Substitutions in a nanobody against a hemerythrin-like protein

The target was a hemerythrin-like domain-containing protein from Holophagaceae, possibly one domain of it: MVEVEAALPLKGTTMNLDRYQEHHAEIHGLLEDLNRRLQPGAFDALGARQLMVTLGARLNIHLAFEDRALYPTLLGSPDAAVREKTTAYMNEVGGLKEALTAHLKRWLSTTEVLAAPEPFRVQTLDFLRALERRLRAEDQDFYPFIATRA

The binder began as this 124-residue nanobody: QVQLQESGGGLVQAGGSLRLSCAASGRISSNYVMGWFRQAPGKEREFVATVRLKLGLIVYADFVKGRFTLSRDNAKNMVYLQMNSLKPEDTAVYYCGAKRSGGFSRDFSPDVYWGQGTQVTVSS

Predicted starting complex, target first:
């Protein structure tokens, strides 16, 4: 029996986005705190470094759930638009992980941060802006898109 | 087709600074990675710094140690490398490269666009 229901919501997969949205809320909170500590007049280099370690741990967990559960489920969707969007988001996950790993390796040591606080501040803000762009795209485009189809 | 043109190289004393520029023409999209590699005489071309254009994700090679800063102007398809605290070991031809965004940012395989390079010479 072939299913021909083009107008119905895609409820064929029991997709629970609550976990991913909870991860986003936690990461957004860390981003807000980090941005405050990285302001030139209120720069707290060691506090920001510690928050980056926490952010990295939370982000790695979030990306692992996306790679191991979310994306495989969505790639099995009969909806080609869902598969195409999912592939686009998947293609950038490796780059995000690469950038996070390199950043933490460079700045994990308090000695390195204290020796070069301004490069640390600038490079951290660059990473946070990139992460904010991804989270915004997921919150405003990707998650609403799959919620109407999953 | 993508064409890349580097500028800003030259001779500088140790401890000095240079700013390299890379202008991209042709069909560069947000699905590209752009950045800098360098090649000293008798050595392999090595990764320096790249940016993934879609998100602005930047990765630096370990030897940079905060001395170089990559930046970009998306409106002009320009990528810059501000090089401070230069050392004689930084002497090399610096190449701008561009590739599609698959794989690691630092992995520039054979399907990459390269500029002709700009010489950086750091005297002791």
């Amino acid at each position: 029996m072939v299913e021909v229901e083009a107008a119905l919501p895609l409820k064929g997969t029991t997709m629970n986005l609550d976990r991913y949205q909870e991860h986003h809320a936690e990461i957004h909170g860390l981003l807000e705190d980090l941005n405050r500590r990285l302001q030139p007049g209120a720069f707290d280099a060691l506090g920001a470094r510690q928050l980056m370690v926490t952010l990295g741990a939370r982000l790695n967990i979030h990306l692992a759930f996306e790679d191991r559960a979310l994306y495989p489920t969505l790639l099995g969707s009969p909806d080609a638009a869902v598969r195409e969007k999912t592939t686009a988001y998947m293609n950038e996950v490796g780059g995000l992980k690469e950038a996070l790993t390199a950043h933490l390796k460079r700045w994990l040591s308090t000695t390195e941060v204290l020796a070069a606080p301004e490069p640390f501040r600038v490079q951290t803000l660059d990473f946070l802006r990139a992460l904010e762009r991804r989270l915004r795209a997921e919150d405003q485009d990707f998650y609403p898109f799959i919620a109407t189809r999953a | 087709q993508v064409q890349l043109q580097e500028s800003g190289g030259g001779l500088v004393q140790a401890g000095g600074s240079l700013r390299l520029s890379c202008a991209a023409s042709g069909r560069i999209s947000s699905n590209y990675v752009m950045g800098w590699f360098r090649q000293a005489p008798g050595k392999e071309r090595e990764f320096v710094a790249t940016v993934r254009l879609k998100l602005g994700l930047i990765v630096y090679a370990d030897f940079v140690k905060g001395r170089f800063t990559l930046s970009r102007d998306n409106a002009k398809n320009m990528v810059y490398l501000q090089m401070n605290s230069l050392k004689p070991e930084d002497t090399a031809v610096y190449y701008c490269g561009a590739k599609r965004s698959g794989g690691f940012s630092r992995d520039f395989s054979p399907d990459v666009y390269w500029g002709q390079g700009t010489q950086v010479t750091v005297s002791s």

The site lay on the target's helices, where L96, A99, F127 and A130 formed a hydrophobic patch amid the acidic E92, E98 and D126 and the basic K105, R106, R133 and R134. The nanobody met it mainly with CDR2 and CDR3, plus a few framework residues. Numbering is sequential along each chain and follows no antibody scheme.

All structures here were computed, and every verdict on binding is a prediction from a modelled interface, not a measurement. Each mutant was made from the best design so far, the incumbent, and compared with it. Substitutions always refer to the binder.

S105→F, in CDR3, was predicted to be severely damaging. The serine had hydrogen-bonded to target E98 through both backbone and side chain, and the mutant could not be placed reliably. Phenylalanine has no hydroxyl and probably crowded a spot suited to a small polar group.

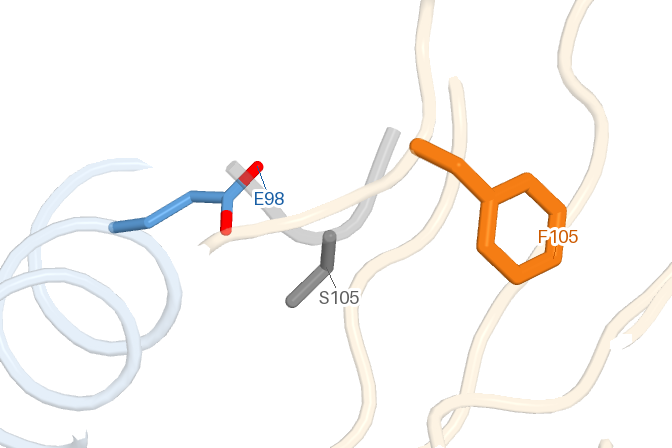
S105→F overlaid on the incumbent's pose near target E98, with the old side chain gray, the new one orange and the target's residues blue. Only one of the repeated predictions is pictured each time, with dashes for its possible hydrogen bonds; only those that persist from model to model count as bonds in the text.

For S101→H, also in CDR3, the prediction was strongly deleterious. Serine had supplied a hydrogen bond to target E92. Histidine can donate one too, but its bulkier ring may not have fitted the same geometry, and no dependable complex emerged.

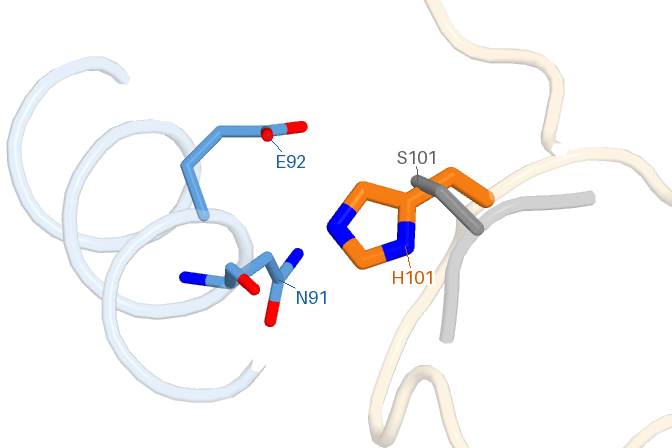
S101→H with target N91 and E92.

R52→N, in CDR2, was predicted to be highly damaging. The arginine had formed a salt bridge with target E92 and rested against target G95. The mutant's position was uncertain, plausibly because asparagine has neither the charge nor the reach to engage the glutamate in that way.

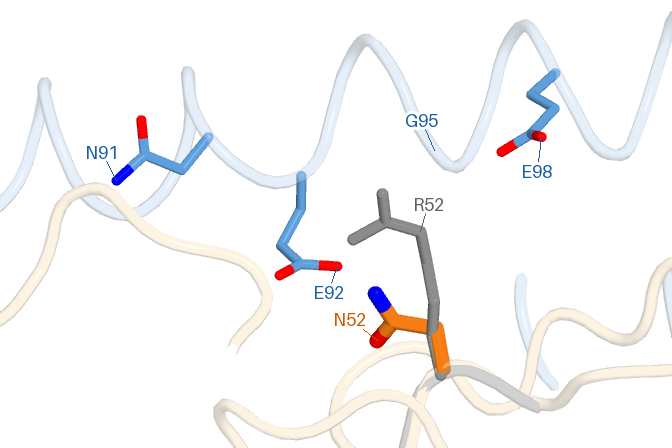
R52→N overlaid on the incumbent's pose near target E92, G95 and E98.

A strongly deleterious effect was predicted for L57→M. This CDR2 leucine had nestled among target L96, A99, F127 and A130, and with methionine the model found no convincing arrangement. Both residues are hydrophobic, so the patch may have favored leucine's compact, branched shape over a flexible chain.

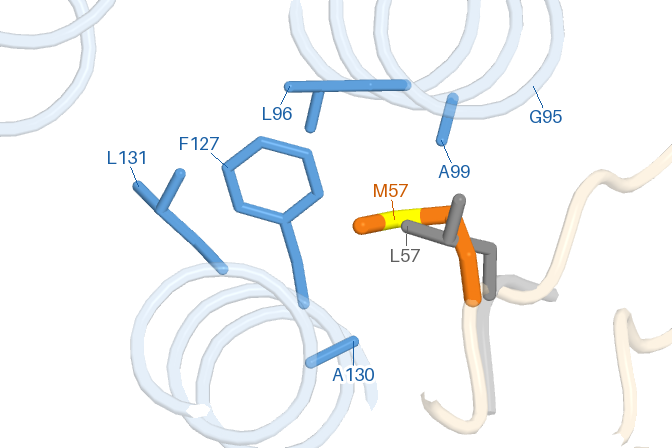
L57→M with target L96, A99, F127 and A130.

I58→T, next door, was predicted to be damaging, though not severely. Isoleucine had leaned against target D126, whereas threonine only grazed target A99, and binder K54 lost its contact with target E92. The shorter side chain apparently could not reach the aspartate.

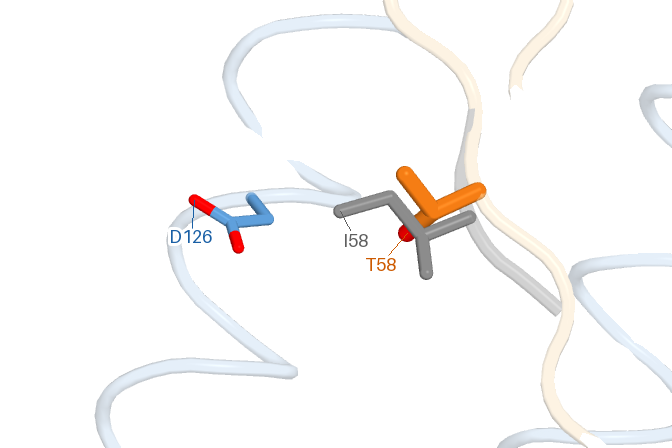
I58→T with target D126.

The prediction for R52→Y was severely deleterious, and the binding mode was unresolved. Tyrosine is long and can form hydrogen bonds, but it could not replace arginine's salt bridge to target E92. That suggested size alone was insufficient here.

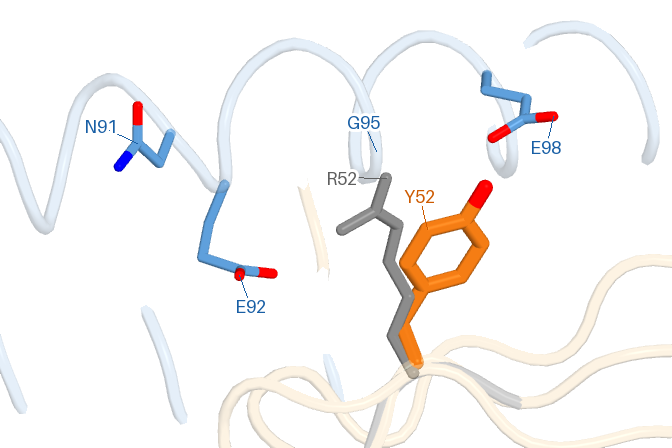
R52→Y overlaid on the incumbent's pose near target E92, G95 and E98.

L57→F/F104→Y/S105→E was predicted to be highly damaging. The mutant, which had no trustworthy placement, enlarged the leucine in the hydrophobic patch and altered two CDR3 residues that had touched target E98. A glutamate beside E98 would invite repulsion, but the three effects could not be separated.

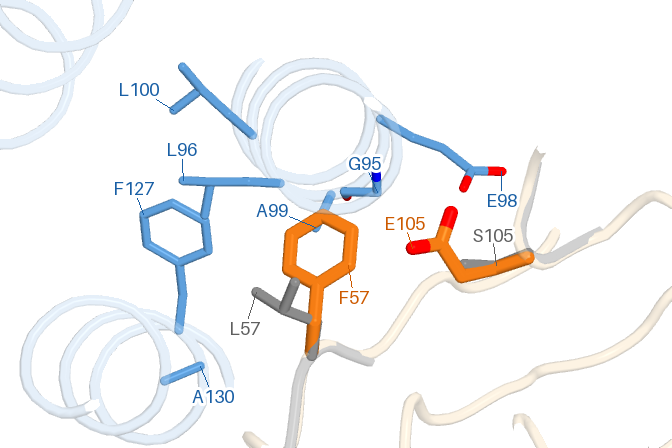
L57→F and S105→E overlaid on the incumbent's pose near target L96, E98, A99 and F127.

R106→G, in CDR3, was predicted to be strongly deleterious. The binder's arginine had held target E98 by a salt bridge and a backbone hydrogen bond. Glycine removed the charge and may have loosened the loop, which could explain why no clear complex was obtained.

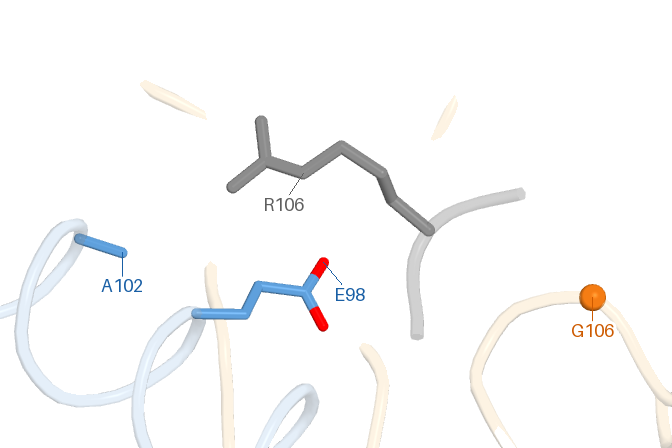
R106→G overlaid on the incumbent's pose near target E98 and A102.

For L55→W/I58→L/S101→R, the predicted effect was severely damaging. Binder L55 had lain against target A130, R133 and R134, with a backbone hydrogen bond to R133, while binder I58 and S101 had met target D126 and E92, respectively. The mutant could not be positioned with confidence. Tryptophan or arginine may have been too bulky, though neither was tested alone.

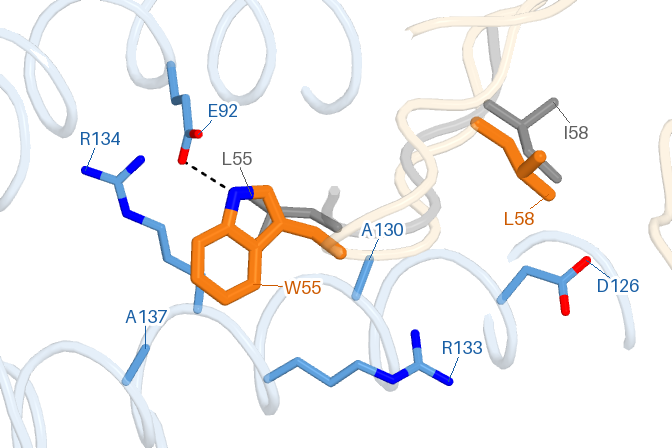
L55→W and I58→L with target D126, A130, R133 and R134.

R106→L was predicted to be deleterious, though less so than glycine. Leucine made no lasting contact with the target, and binder V59 and S105 also let go of target E98. New contacts from binder L55 to target E92 and binder L57 to target G95 did not compensate. In this design the arginine seemed to secure a whole cluster around E98.

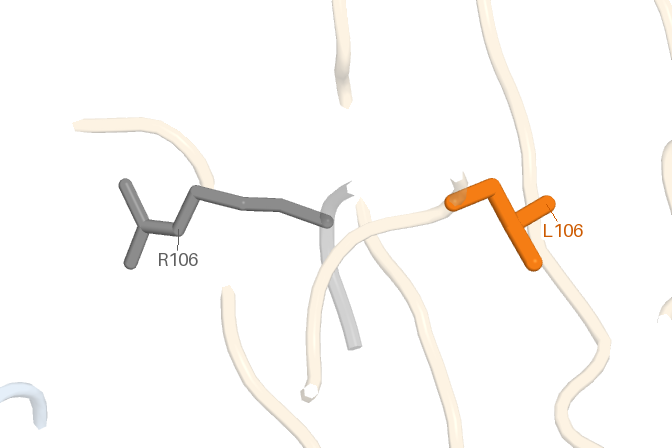
R106→L with the old binder overlaid on the new pose and no target residue close enough to draw.

A highly damaging outcome was predicted for R52→S. Serine is short and uncharged, so it could offer no salt bridge to target E92 and probably left a gap over target G95. As with asparagine and tyrosine, the model settled on no reliable complex.

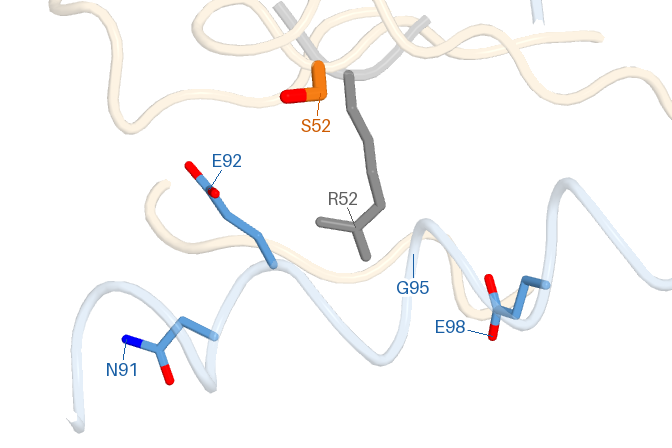
R52→S with target E92, G95 and E98.

V59→P/S105→V/R106→P was predicted to be severely deleterious, with no credible binding mode. All three original residues had contacted target E98, and V59, in CDR2, had also touched target A99. The substitutions removed a hydroxyl and a positive charge, and the two prolines, which lack a backbone NH, may have distorted their loops.

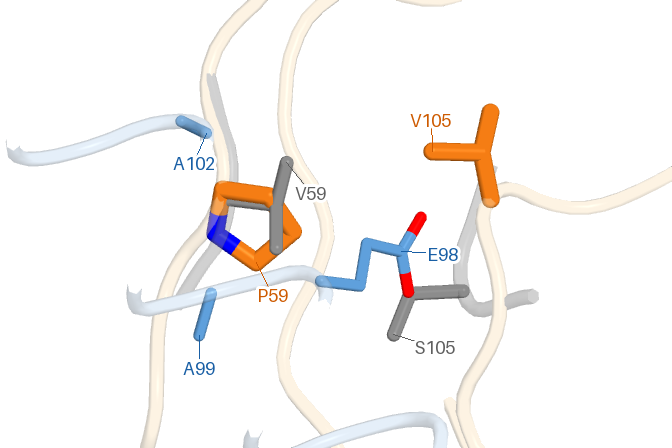
V59→P and S105→V overlaid on the incumbent's pose near target E98, A99 and A102.

The prediction for I58→Y/V59→S/R106→K was strongly damaging. Lysine preserved the charge that had paired with target E98, but tyrosine added bulk near target D126, and serine reduced the nonpolar surface against target E98 and A99. The mutant's placement was unreliable, and no single substitution could be blamed.

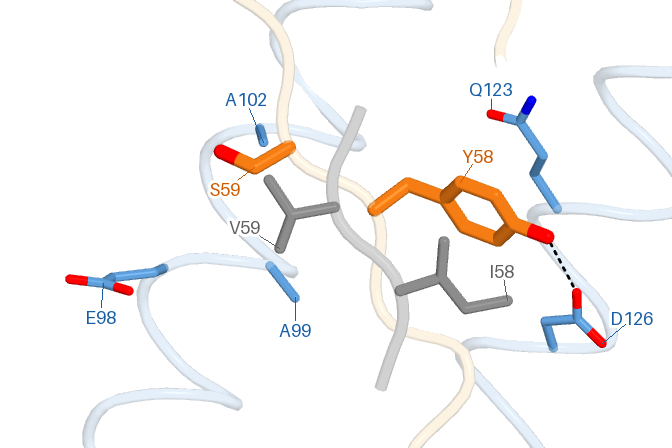
I58→Y and V59→S with target E98, A99, Q123 and D126.

V59→F was predicted to be beneficial. Like valine, phenylalanine lay against target E98 and A99, presumably covering more surface. Binder R52 gained a hydrogen bond to the backbone of target N91, and binder L57 reached target G95. Two framework contacts were lost: the salt bridge from binder D62 to target K105, and the backbone hydrogen bond between binder K65 and target R106. This mutant became the incumbent.

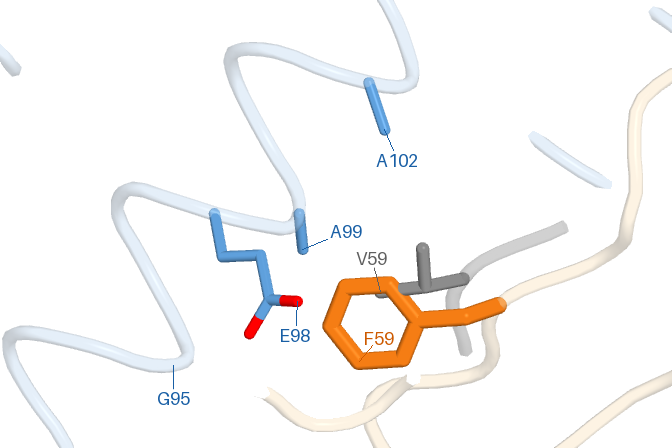
V59→F with target G95, E98, A99 and A102.

R52→Y, now on the F59 background, was predicted to be severely deleterious. The arginine had been engaging the target's N91 backbone, E92 and G95, and without it the complex was again poorly defined. The change at 59 had evidently not relieved the need for this long, positive side chain.

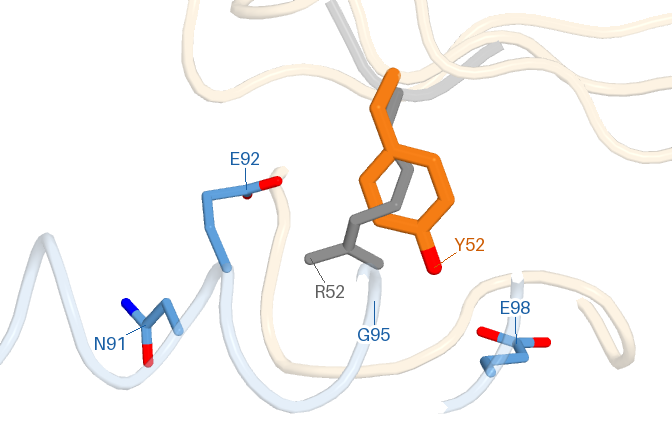
R52→Y overlaid on the incumbent's pose near target N91, E92, G95 and E98.

An advantageous effect was predicted for I58→K/F59→I/S109→G. Lysine kept isoleucine's contact with target D126 and added a salt bridge to it. I59 still covered target E98 and A99, while position 109, in CDR3, made no persistent contact as either serine or glycine. Both framework contacts returned and binder S101 hydrogen-bonded to target E92, although binder L57 lost target G95. The new salt bridge was a plausible contributor, but was never isolated. All three substitutions passed into the new incumbent.

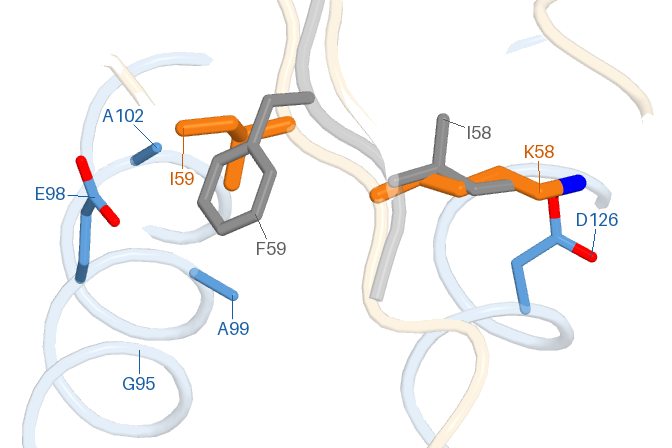
I58→K and F59→I with target E98, A99 and D126.

R52→L/G56→M/S101→Q was predicted to be highly damaging. Leucine removed the arginine's polar links to target N91 and E92, methionine filled out a CDR2 glycine that had just brushed target A130 and R133, and glutamine replaced the serine bonded to target E92. No firm placement emerged. Losing R52 might have sufficed, given the earlier mutants, but the other changes could have contributed.

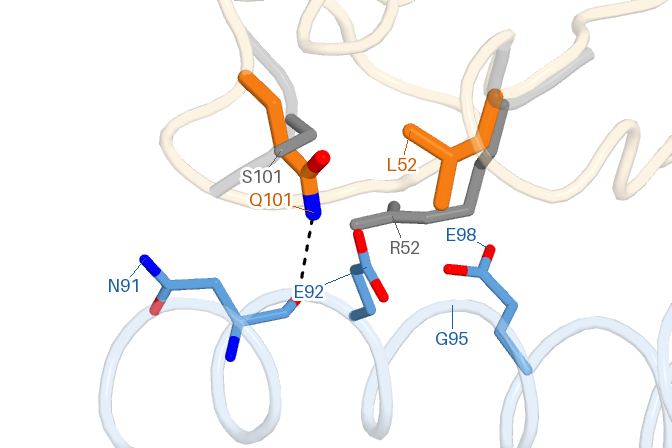
R52→L and S101→Q with target N91, E92 and G95.

For F104→K, the prediction was beneficial. Phenylalanine had rested against target E98, whereas lysine made only glancing contact with it. Binder R52 switched its salt bridge from target E92 to E98 and lost its hydrogen bond to target N91, and binder S101 released target E92. These contacts did not readily explain the gain, although extra positive charge may have suited the acidic surroundings. The substitution was kept.

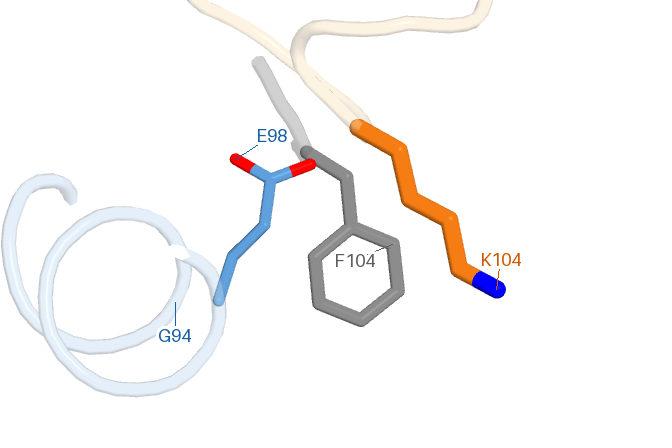
F104→K with target G94 and E98.

That mutant was the best design overall, carrying I58→K/V59→I/F104→K/S109→G relative to the start. It had a confidently modelled interface and was predicted to be a large improvement on the starting nanobody.

Its sequence was: QVQLQESGGGLVQAGGSLRLSCAASGRISSNYVMGWFRQAPGKEREFVATVRLKLGLKIYADFVKGRFTLSRDNAKNMVYLQMNSLKPEDTAVYYCGAKRSGGKSRDFGPDVYWGQGTQVTVSS

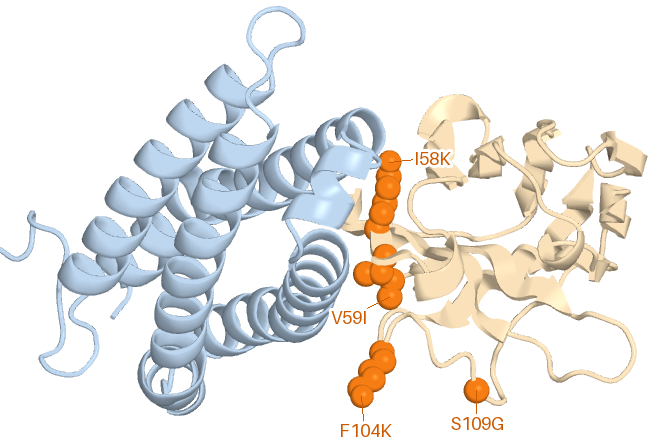
The whole final complex, with the target pale blue, the binder pale orange and the side chains that differ from the start shown as orange spheres.

Taken together, the predictions favored a hydrophobic core bordered by positive charges, carried mostly by CDR2. Binder position 57 suited leucine, which in the final model touched target G95, L96, A99, F127 and A130. Position 59 suited a nonpolar residue larger than valine, with the final isoleucine covering target E98, A99 and A102. Binder L55 lay against target E92, R133 and R134 and kept its backbone hydrogen bond to R133.

Around that core, the predictions favored a positive partner for each nearby target acid: binder R52 for E98, K54 for E92 and K58 for D126. Arginine at 52 outperformed every replacement tried, even though its own partner changed along the way. In CDR3, the preferred residues were lysine at 104, a serine at 105 to hydrogen-bond with target E98, and serine at 101 and arginine at 106, although those two were not among the final model's main contacts. From the framework, binder Y60 touched target Q123 and binder K65 formed a backbone hydrogen bond with target R106.

The predictions argued against removing the binder's positive charge at 52 or 106, putting rings in place of its serines at 101 or 105, shortening 58 to threonine, or treating methionine as equivalent to leucine at 57. Prolines or an added acid near target E98 also looked unfavorable, but were seen only alongside other substitutions.